Minibinder design against a Terrabacteria group DNA-binding protein

Target sequence (possibly one domain of the protein): MGAREFTRGRRVVARLAHGGDLLEEIAAVAEEHGMRTAELRAIGALQAARLAFYDQSAHEYGEFAVDAPVELIGLLGNVSLKDGAIFVHAHATLAGHDGACVAGHVAPGCVVFAGELVLQELVGEPLEREFDEVTGLALWRDL

Starting binder sequence: GETPREVFDREALKVLRQQAKRRDYTLSDAEIEEAMDEIHEAAEEKAPGAPEKADDFEVRQEAAYLARQILFALLKQ

Predicted structure:
Amino acid sequence: MGAREFTRGRRVVARLAHGGDLLEEIAAVAEEHGMRTAELRAIGALQAARLAFYDQSAHEYGEFAVDAPVELIGLLGNVSLKDGAIFVHAHATLAGHDGACVAGHVAPGCVVFAGELVLQELVGEPLEREFDEVTGLALWRDL
Amino acid sequence: GETPREVFDREALKVLRQQAKRRDYTLSDAEIEEAMDEIHEAAEEKAPGAPEKADDFEVRQEAAYLARQILFALLKQ
């Protein structure tokens, strides 16, 4: 496994639409700007969330819901290609009304109240994901 | 509870509507039907074993992924 050098490209700042799905909003911004490889970060607030965790021995995702307003303390992730199309992979830390935090892999079903996204384009040969038998995950090919 | 197919369809429809709305486009019933047909065709071509991995998360992730791709292709034409 290795590393690959990229150069810094465009930086896009966007507001995520109120009521939209967090992942869908990010994917749309990336698609609209033709970003095939990028870093992403965001902060904001969500009206509801769905987070997943990976069972490393079973190679299966579990999922839990947060059916209450939360602060999006941090969203860290990347944009790459899977089967030739833009794929968003992100992890979030969320805080409830009392400041208690939960965190995990972001799943479909996170409803944006307000969101501030930064995408940083990475210029170079696009990162593409493919199935990795060791982990059971779709990981970056050739790295 | 919902079947994996019902979960898939619900999530795909949600994504189609959200992505169209973001682009200020209202999908007609005919356009939704066409998009859903294409999404189902794409799913069948891609994943012969998909029903065997039918936990809710993976079904919803695949539905969202395909719905977005199909909608973007349709709106380019």
């Amino acid at each position: 496994m290795g590393a690959r050098e990229f150069t810094r490209g465009r930086r896009v700042v966007a507001r995520l639409a109120h009521g939209g799905d967090l992942l869908e909003e990010i994917a749309a911004v990336a698609e609209e700007h033709g970003m095939r490889t990028a870093e992403l970060r965001a902060i904001g607030a969500l009206q509801a969330a769905r987070l997943a965790f990976y069972d490393q021995s079973a190679h299966e995702y579990g999922e839990f819901a947060v059916d209450a307003p939360v602060e999006l303390i941090g969203l860290l992730g990347n944009v790459s290609l899977k089967d030739g199309a833009i794929f968003v992979h992100a992890h979030a830390t969320l805080a409830g009304h009392d400041g208690a935090c939960v965190a995990g892999h972001v799943a479909p079903g996170c409803v944006v109240f307000a969101g501030e996204l930064v995408l940083q384009e990475l210029v170079g040969e696009p990162l593409e994901r493919e199935f990795d038998e060791v982990t059971g995950l779709a990981l970056w090919r050739d790295l | 509870g919902e079947t994996p197919r019902e979960v898939f369809d619900r999530e795909a429809l949600k994504v189609l509507r959200q992505q169209a709305k973001r682009r200020d486009y209202t999908l007609s019933d005919a356009e939704i039907e066409e998009a859903m047909d294409e999404i189902h065709e794409a799913a069948e071509e891609k994943a012969p074993g998909a029903p065997e991995k039918a936990d809710d998360f993976e079904v919803r992730q695949e539905a969202a992924y395909l719905a977005r791709q199909i909608l973007f292709a349709l709106l380019k034409q």

The structures were computed, and each statement about binding is a prediction drawn from them rather than a measurement.

1. Y65I was predicted to bind better than the starting design. In the binder's third helix, Y65 had rested against target K82, A85 and F87 and hydrogen-bonded to the K82 backbone, whereas isoleucine touched only F87. Binder R68 gained a hydrogen bond to the backbone of target I86 and binder K46 packed against target D83, although binder Q18 drew away from target G20 and D21. A compact hydrophobic side chain may have let the helix settle more comfortably beside F87. The substitution was kept.

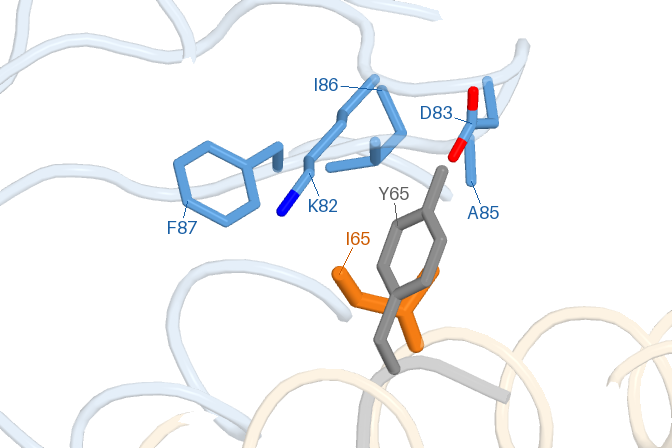
Y65I beside target K82, A85 and F87, with the old side chain in gray, the new one in orange and target residues in blue. Only one of the repeated predictions is pictured each time, with dashes for its possible hydrogen bonds; the text counts only contacts that most of the models share.

2. Q69R left predicted binding about level with the best design so far. One helical turn beyond binder position 65, glutamine had lain against target A85, while arginine hydrogen-bonded to the backbone of target D83. Binder D55 also came against target Y61. The new charge formed no salt bridge, and the exchange of contacts appeared to be roughly even. Q69 stayed.

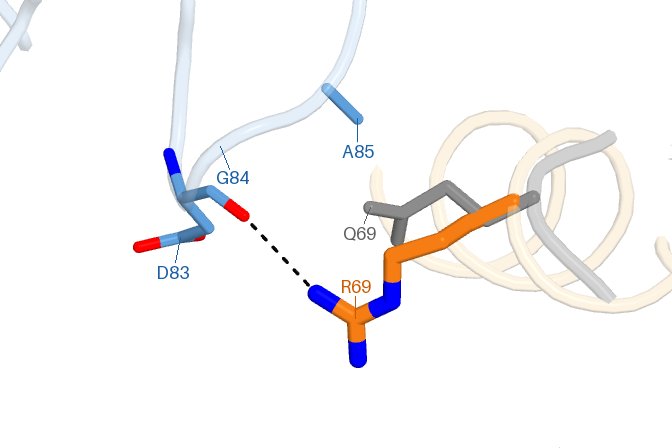
Q69R near target D83, G84 and A85.

3. E11Q+R60K was predicted to bind better than the best design so far. In the first helix, binder E11 had only grazed target P108, and the neutral glutamine packed against it. In the third helix, K60 preserved the arginine's salt bridge to target E63 but gave up its hydrogen bond to the P108 backbone. Binder D55, F57 and R68 gained packing against target Y61, E63 and E24, respectively, and binder D56 no longer sat close to the like charge of E63. Removing a negative charge may have suited this acidic surface, but neither substitution was tested alone. Both were carried forward.

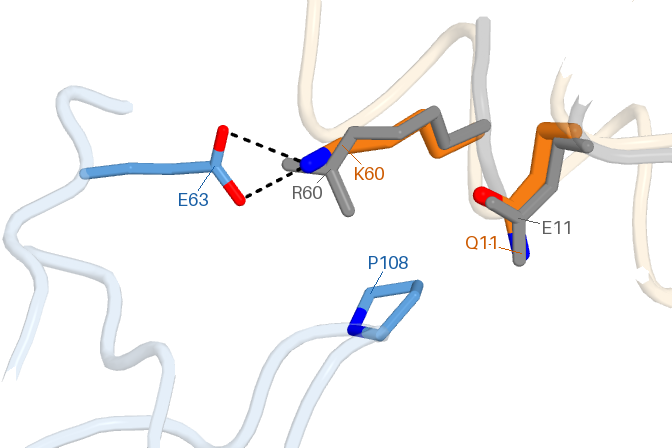
E11Q+R60K with target E63 and P108.

4. With K60A, the binder was predicted to bind worse than the best design so far. Alanine could not replace the salt bridge to target E63 and only brushed target P108, and binder R68 stopped packing against target E24. The loss suggested that a long, positively charged side chain was useful opposite E63. K60 was retained.

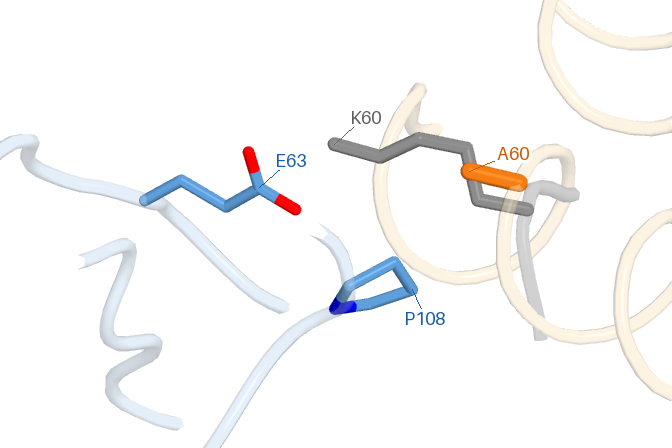
K60A with target E63 and P108.

5. Q19L+R22K+E62R was predicted to bind far worse than the best design so far. In the binder's first helix, Q19 had hydrogen-bonded to the side chain and backbone of target E24, while R22 had formed salt bridges with target E25 and E32 and lain across A28. Binder E62, in the third helix, had sat near the like charge of target D83. The variant could not be placed reliably on the target, so its contacts offered no explanation, and any benefit from reversing the charge at 62 remained unknown. It was discarded.

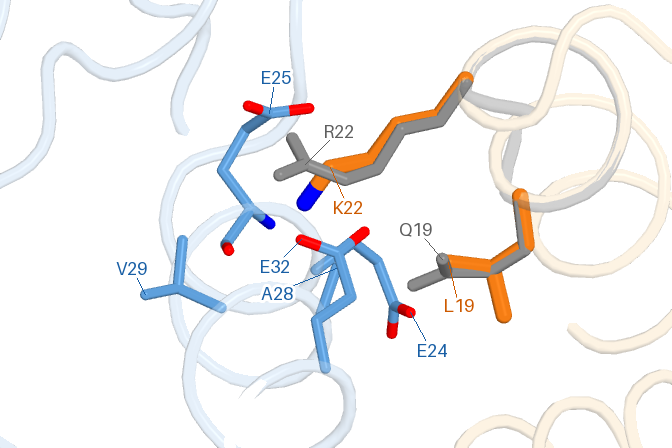
Q19L and R22K near target E24, E25, A28 and E32, with the variant overlaid on the earlier design's pose.

6. R22Y was also predicted to bind worse than the best design so far. Tyrosine packed against target A28 and E32 and hydrogen-bonded to E32, but the arginine's salt bridges to E25 and E32 were gone. Binder Q61 and Q69 found hydrogen bonds to target K82 and the D83 backbone, while binder R68 lost its packing against target E24. A neutral ring was apparently a poor replacement for a positive charge between these glutamates, and R22 stayed.

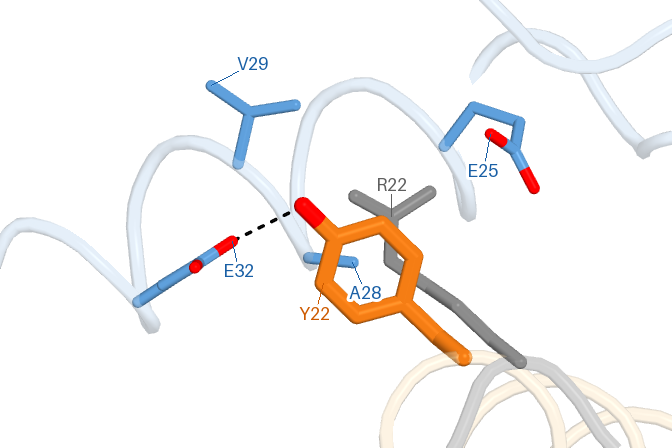
R22Y facing target E25, A28 and E32.

7. The pair Q19L+R22K was predicted to bind far worse than the best design so far. Leucine, which has no polar side-chain group, lost the glutamine's hydrogen bonds and hardly reached target E24. Lysine kept the contacts with target E25 and A28 but missed E32, perhaps because its amino group spans less than arginine's broad guanidinium group. The pair thus caused a large predicted loss even without the E62R of variant 5, though the share of each substitution was unresolved. Neither was kept.

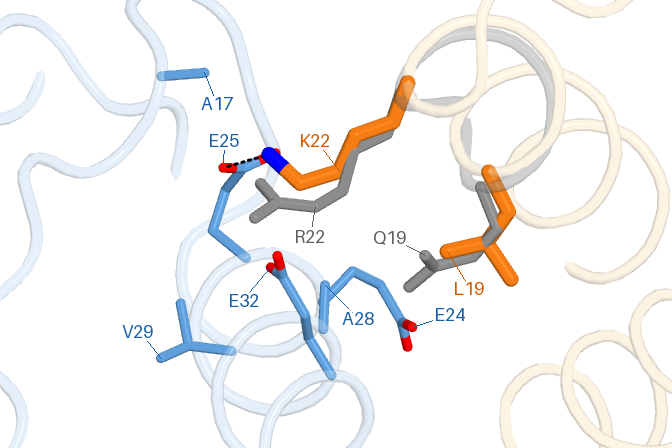
Q19L+R22K with target E24, E25, A28 and E32.

8. V15N, on its own, was predicted to bind far worse than the best design so far. Valine in the first helix had packed against target E24, and asparagine hydrogen-bonded to that residue instead. At the same time, binder Q19 lost its bond to the E24 backbone and binder R68 lost its packing there. The small hydrophobic side chain probably helped hold this cluster in place, a role the new hydrogen bond did not fill. V15 was retained.

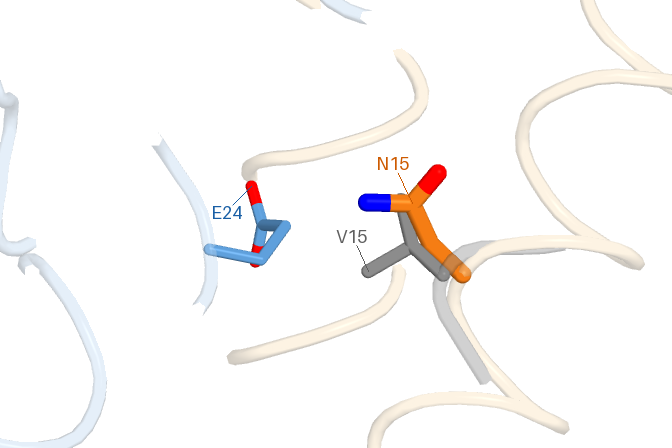
V15N next to target E24.

9. For Q19N+D55N+Q61R, the binder was predicted to bind far worse than the best design so far. The shorter N19 still hydrogen-bonded to the side chain of target E24, but no longer to its backbone. In the loop before the binder's third helix, N55 kept the bond to the backbone of target Y61 but stopped packing against it. Binder Q61 had touched target F87, and arginine extended to L23 and P108 and hydrogen-bonded to the V88 backbone. Weaker anchoring at E24 or a charge in this hydrophobic patch could have outweighed the added contacts, but the causes could not be separated. The variant was dropped.

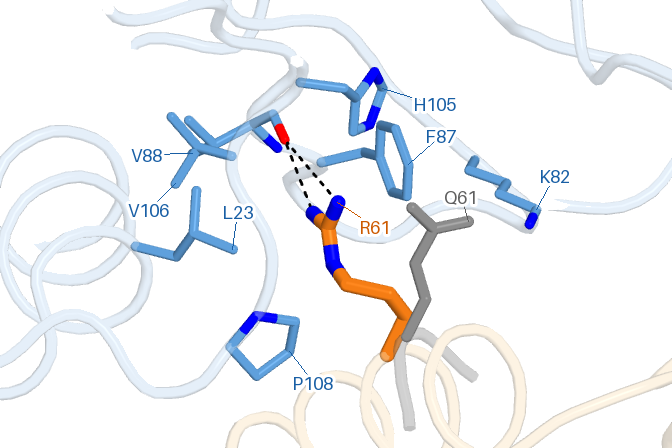
Q61R among target L23, F87, V88 and P108.

10. V15I+Q19A+R22K was predicted to bind far worse than the best design so far. All three substitutions lay on the face of the binder's first helix that had met target E24, E25, A28 and E32. No dependable pose emerged, so the new contacts were unknown. Alanine could not have supplied the glutamine's side-chain hydrogen bonds, but no single substitution could be blamed. None was carried forward.

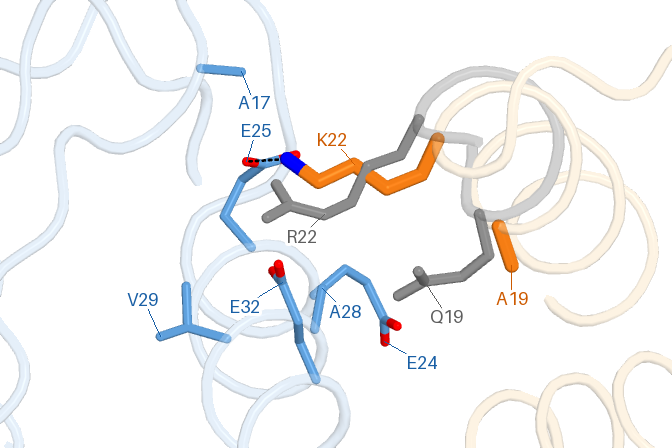
Q19A and R22K near target E24, E25, A28 and E32.

11. F72N made no appreciable difference to predicted binding relative to the best design so far. Toward the end of the third helix, phenylalanine had leaned on target E31, and asparagine hydrogen-bonded to it instead. Binder K60 also gained packing against target P108. Either kind of contact with E31 seemed to serve, and F72 was left in place.

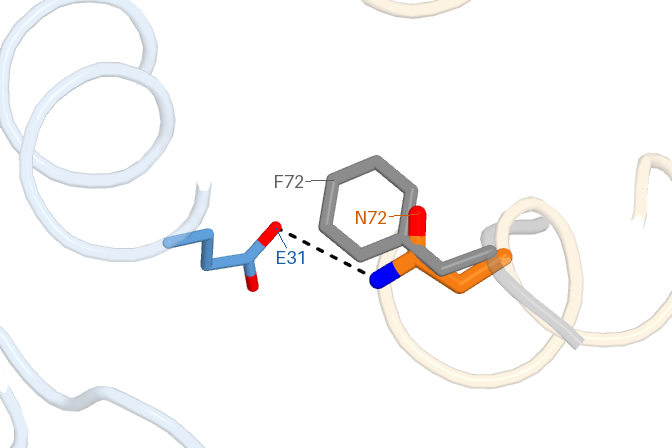
F72N beside target E31.

12. Q18E+R22A+Q61D was predicted to bind far worse than the best design so far. Binder Q18 had only skimmed target D21 and E24, R22 had paired with target E25 and E32, and Q61 had rested on target F87. The variant's placement was too uncertain to read contacts from. Removing a positive charge and adding negative ones plausibly disfavored an already acidic surface. It was set aside.

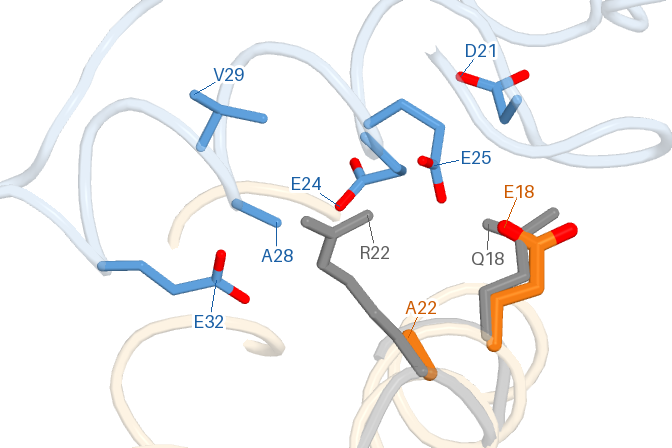
Q18E and R22A near target D21, E24, E25 and E32, with the variant superimposed on the earlier design's pose.

13. With Q18M+Q61M+Q69T, the binder was predicted to bind better than the best design so far. M18 packed against target G20 and D21, where glutamine had made little contact. M61 reached beyond target F87 to L23 and P108, and binder K60 also came against P108. T69 largely gave up the glutamine's contact with target A85. Flexible, nonpolar methionine may have filled these surfaces well, and at 61 it did so without the charge that arginine had brought in variant 9. The individual contributions were not isolated, and all three substitutions were kept.

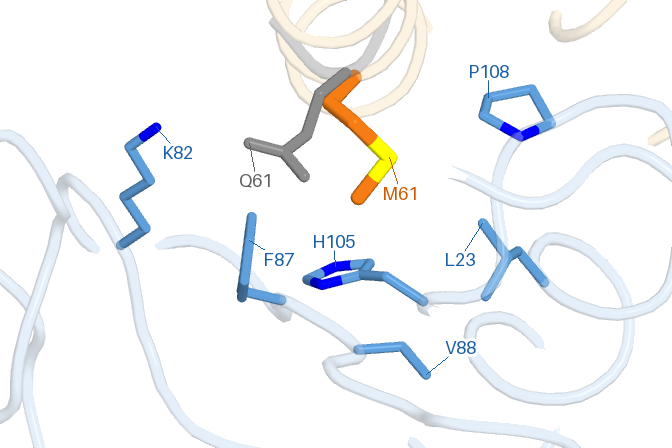
Q61M among target L23, F87 and P108.

14. R22L+I65V+R68P was predicted to bind far worse than the best design so far. It replaced binder R22, the partner of target E25 and E32, and shortened binder I65 opposite target F87. It also removed binder R68, which had packed against target E24 and A27, formed a salt bridge with E24 and hydrogen-bonded to the I86 backbone. The prediction gave no trustworthy arrangement of the complex. Losing the arginines and placing proline inside a helix were both plausible causes, and the variant was not kept.

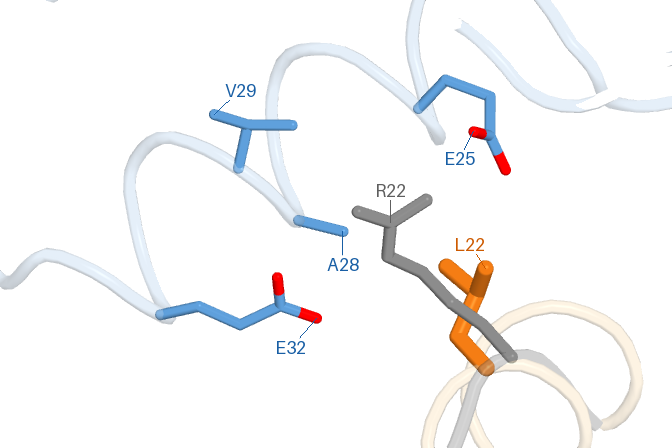
R22L near target E25, A28 and E32, with the variant laid over the earlier design's pose.

15. The pair K60E+M61F was predicted to bind far worse than the best design so far. Binder E60 put a like charge next to target E63, in place of the lysine's salt bridge and its packing against P108. Binder F61 touched target L23, F87 and P108, as methionine had. Given the result for K60A, the charge reversal was the likelier cause, although a poor fit of the rigid ring could not be excluded. K60 and M61 stayed.

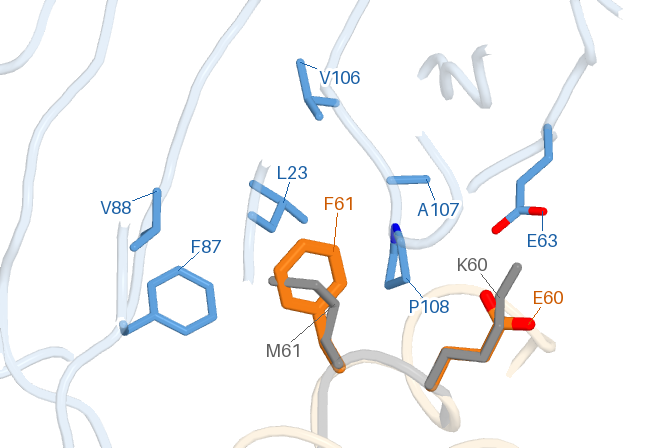
K60E+M61F with target L23, E63, F87 and P108.

16. V15A+K46E+A64V was predicted to bind far worse than the best design so far. Binder A15 lost the valine's packing against target E24 and made no consistent contact. In the second helix, binder K46 had formed a salt bridge with target D83, and glutamate set a like charge there instead. In the third helix, V64 packed against target E24 and P108, where alanine had scarcely touched E24, while binder R68 lost its packing on E24. The losses at 15 and 46 may have outweighed this new contact, or V64 may have crowded the site. The variant was dropped.

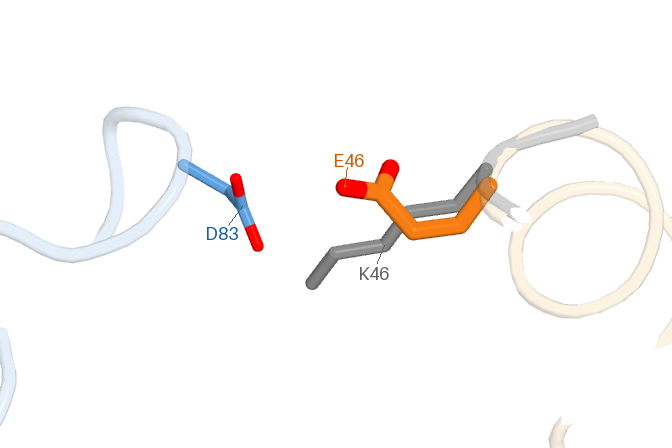
K46E opposite target D83.

The best design overall was variant 13, which carried E11Q+Q18M+R60K+Q61M+I65+Q69T, its isoleucine coming from Y65I. It was predicted to bind far better than the starting design, and its interface was modelled with confidence.

Final binder sequence: GETPREVFDRQALKVLRMQAKRRDYTLSDAEIEEAMDEIHEAAEEKAPGAPEKADDFEVKMEAAILARTILFALLKQ

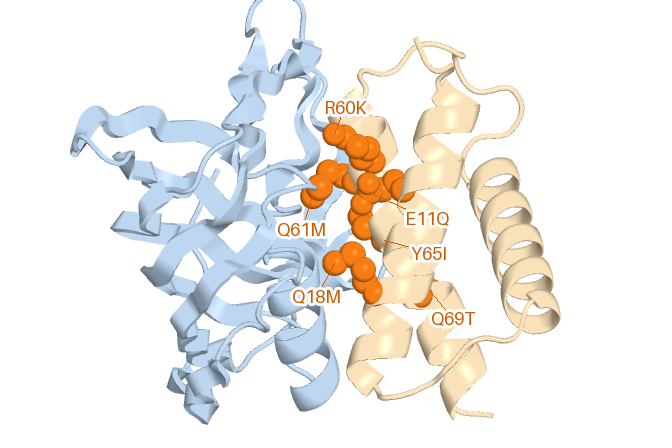
The final complex, with the target in pale blue, the binder in pale orange and the side chains that differ from the start as orange spheres.

The predictions favored a binder that met the target's acidic residues with positive charges: R22 against target E25 and E32, K60 against E63, R68 against E24 and K46 against D83. Single substitutions supported this at binder positions 22 and 60, whereas 46 and 68 were changed only in combinations. Around target E24, the favored arrangement was a small hydrophobic V15 beside a Q19 long enough to reach the backbone. Every variant that altered binder position 15, 19 or 22 was predicted to bind worse, though most carried other substitutions too.

Nonpolar side chains were favored elsewhere: binder I65 on target F87 and, as part of a combined change, M61 on target L23, F87 and P108 and M18 on target G20 and D21. Binder F57 lay across target A52, Y61, H105, A107 and P108 throughout but was never varied, and positions 69 and 72 tolerated the replacements tried. The predictions argued against acidic side chains facing target E63 or D83, against losing the positive charge at binder position 22 or 60, and against trading the packing at 15 for a hydrogen bond.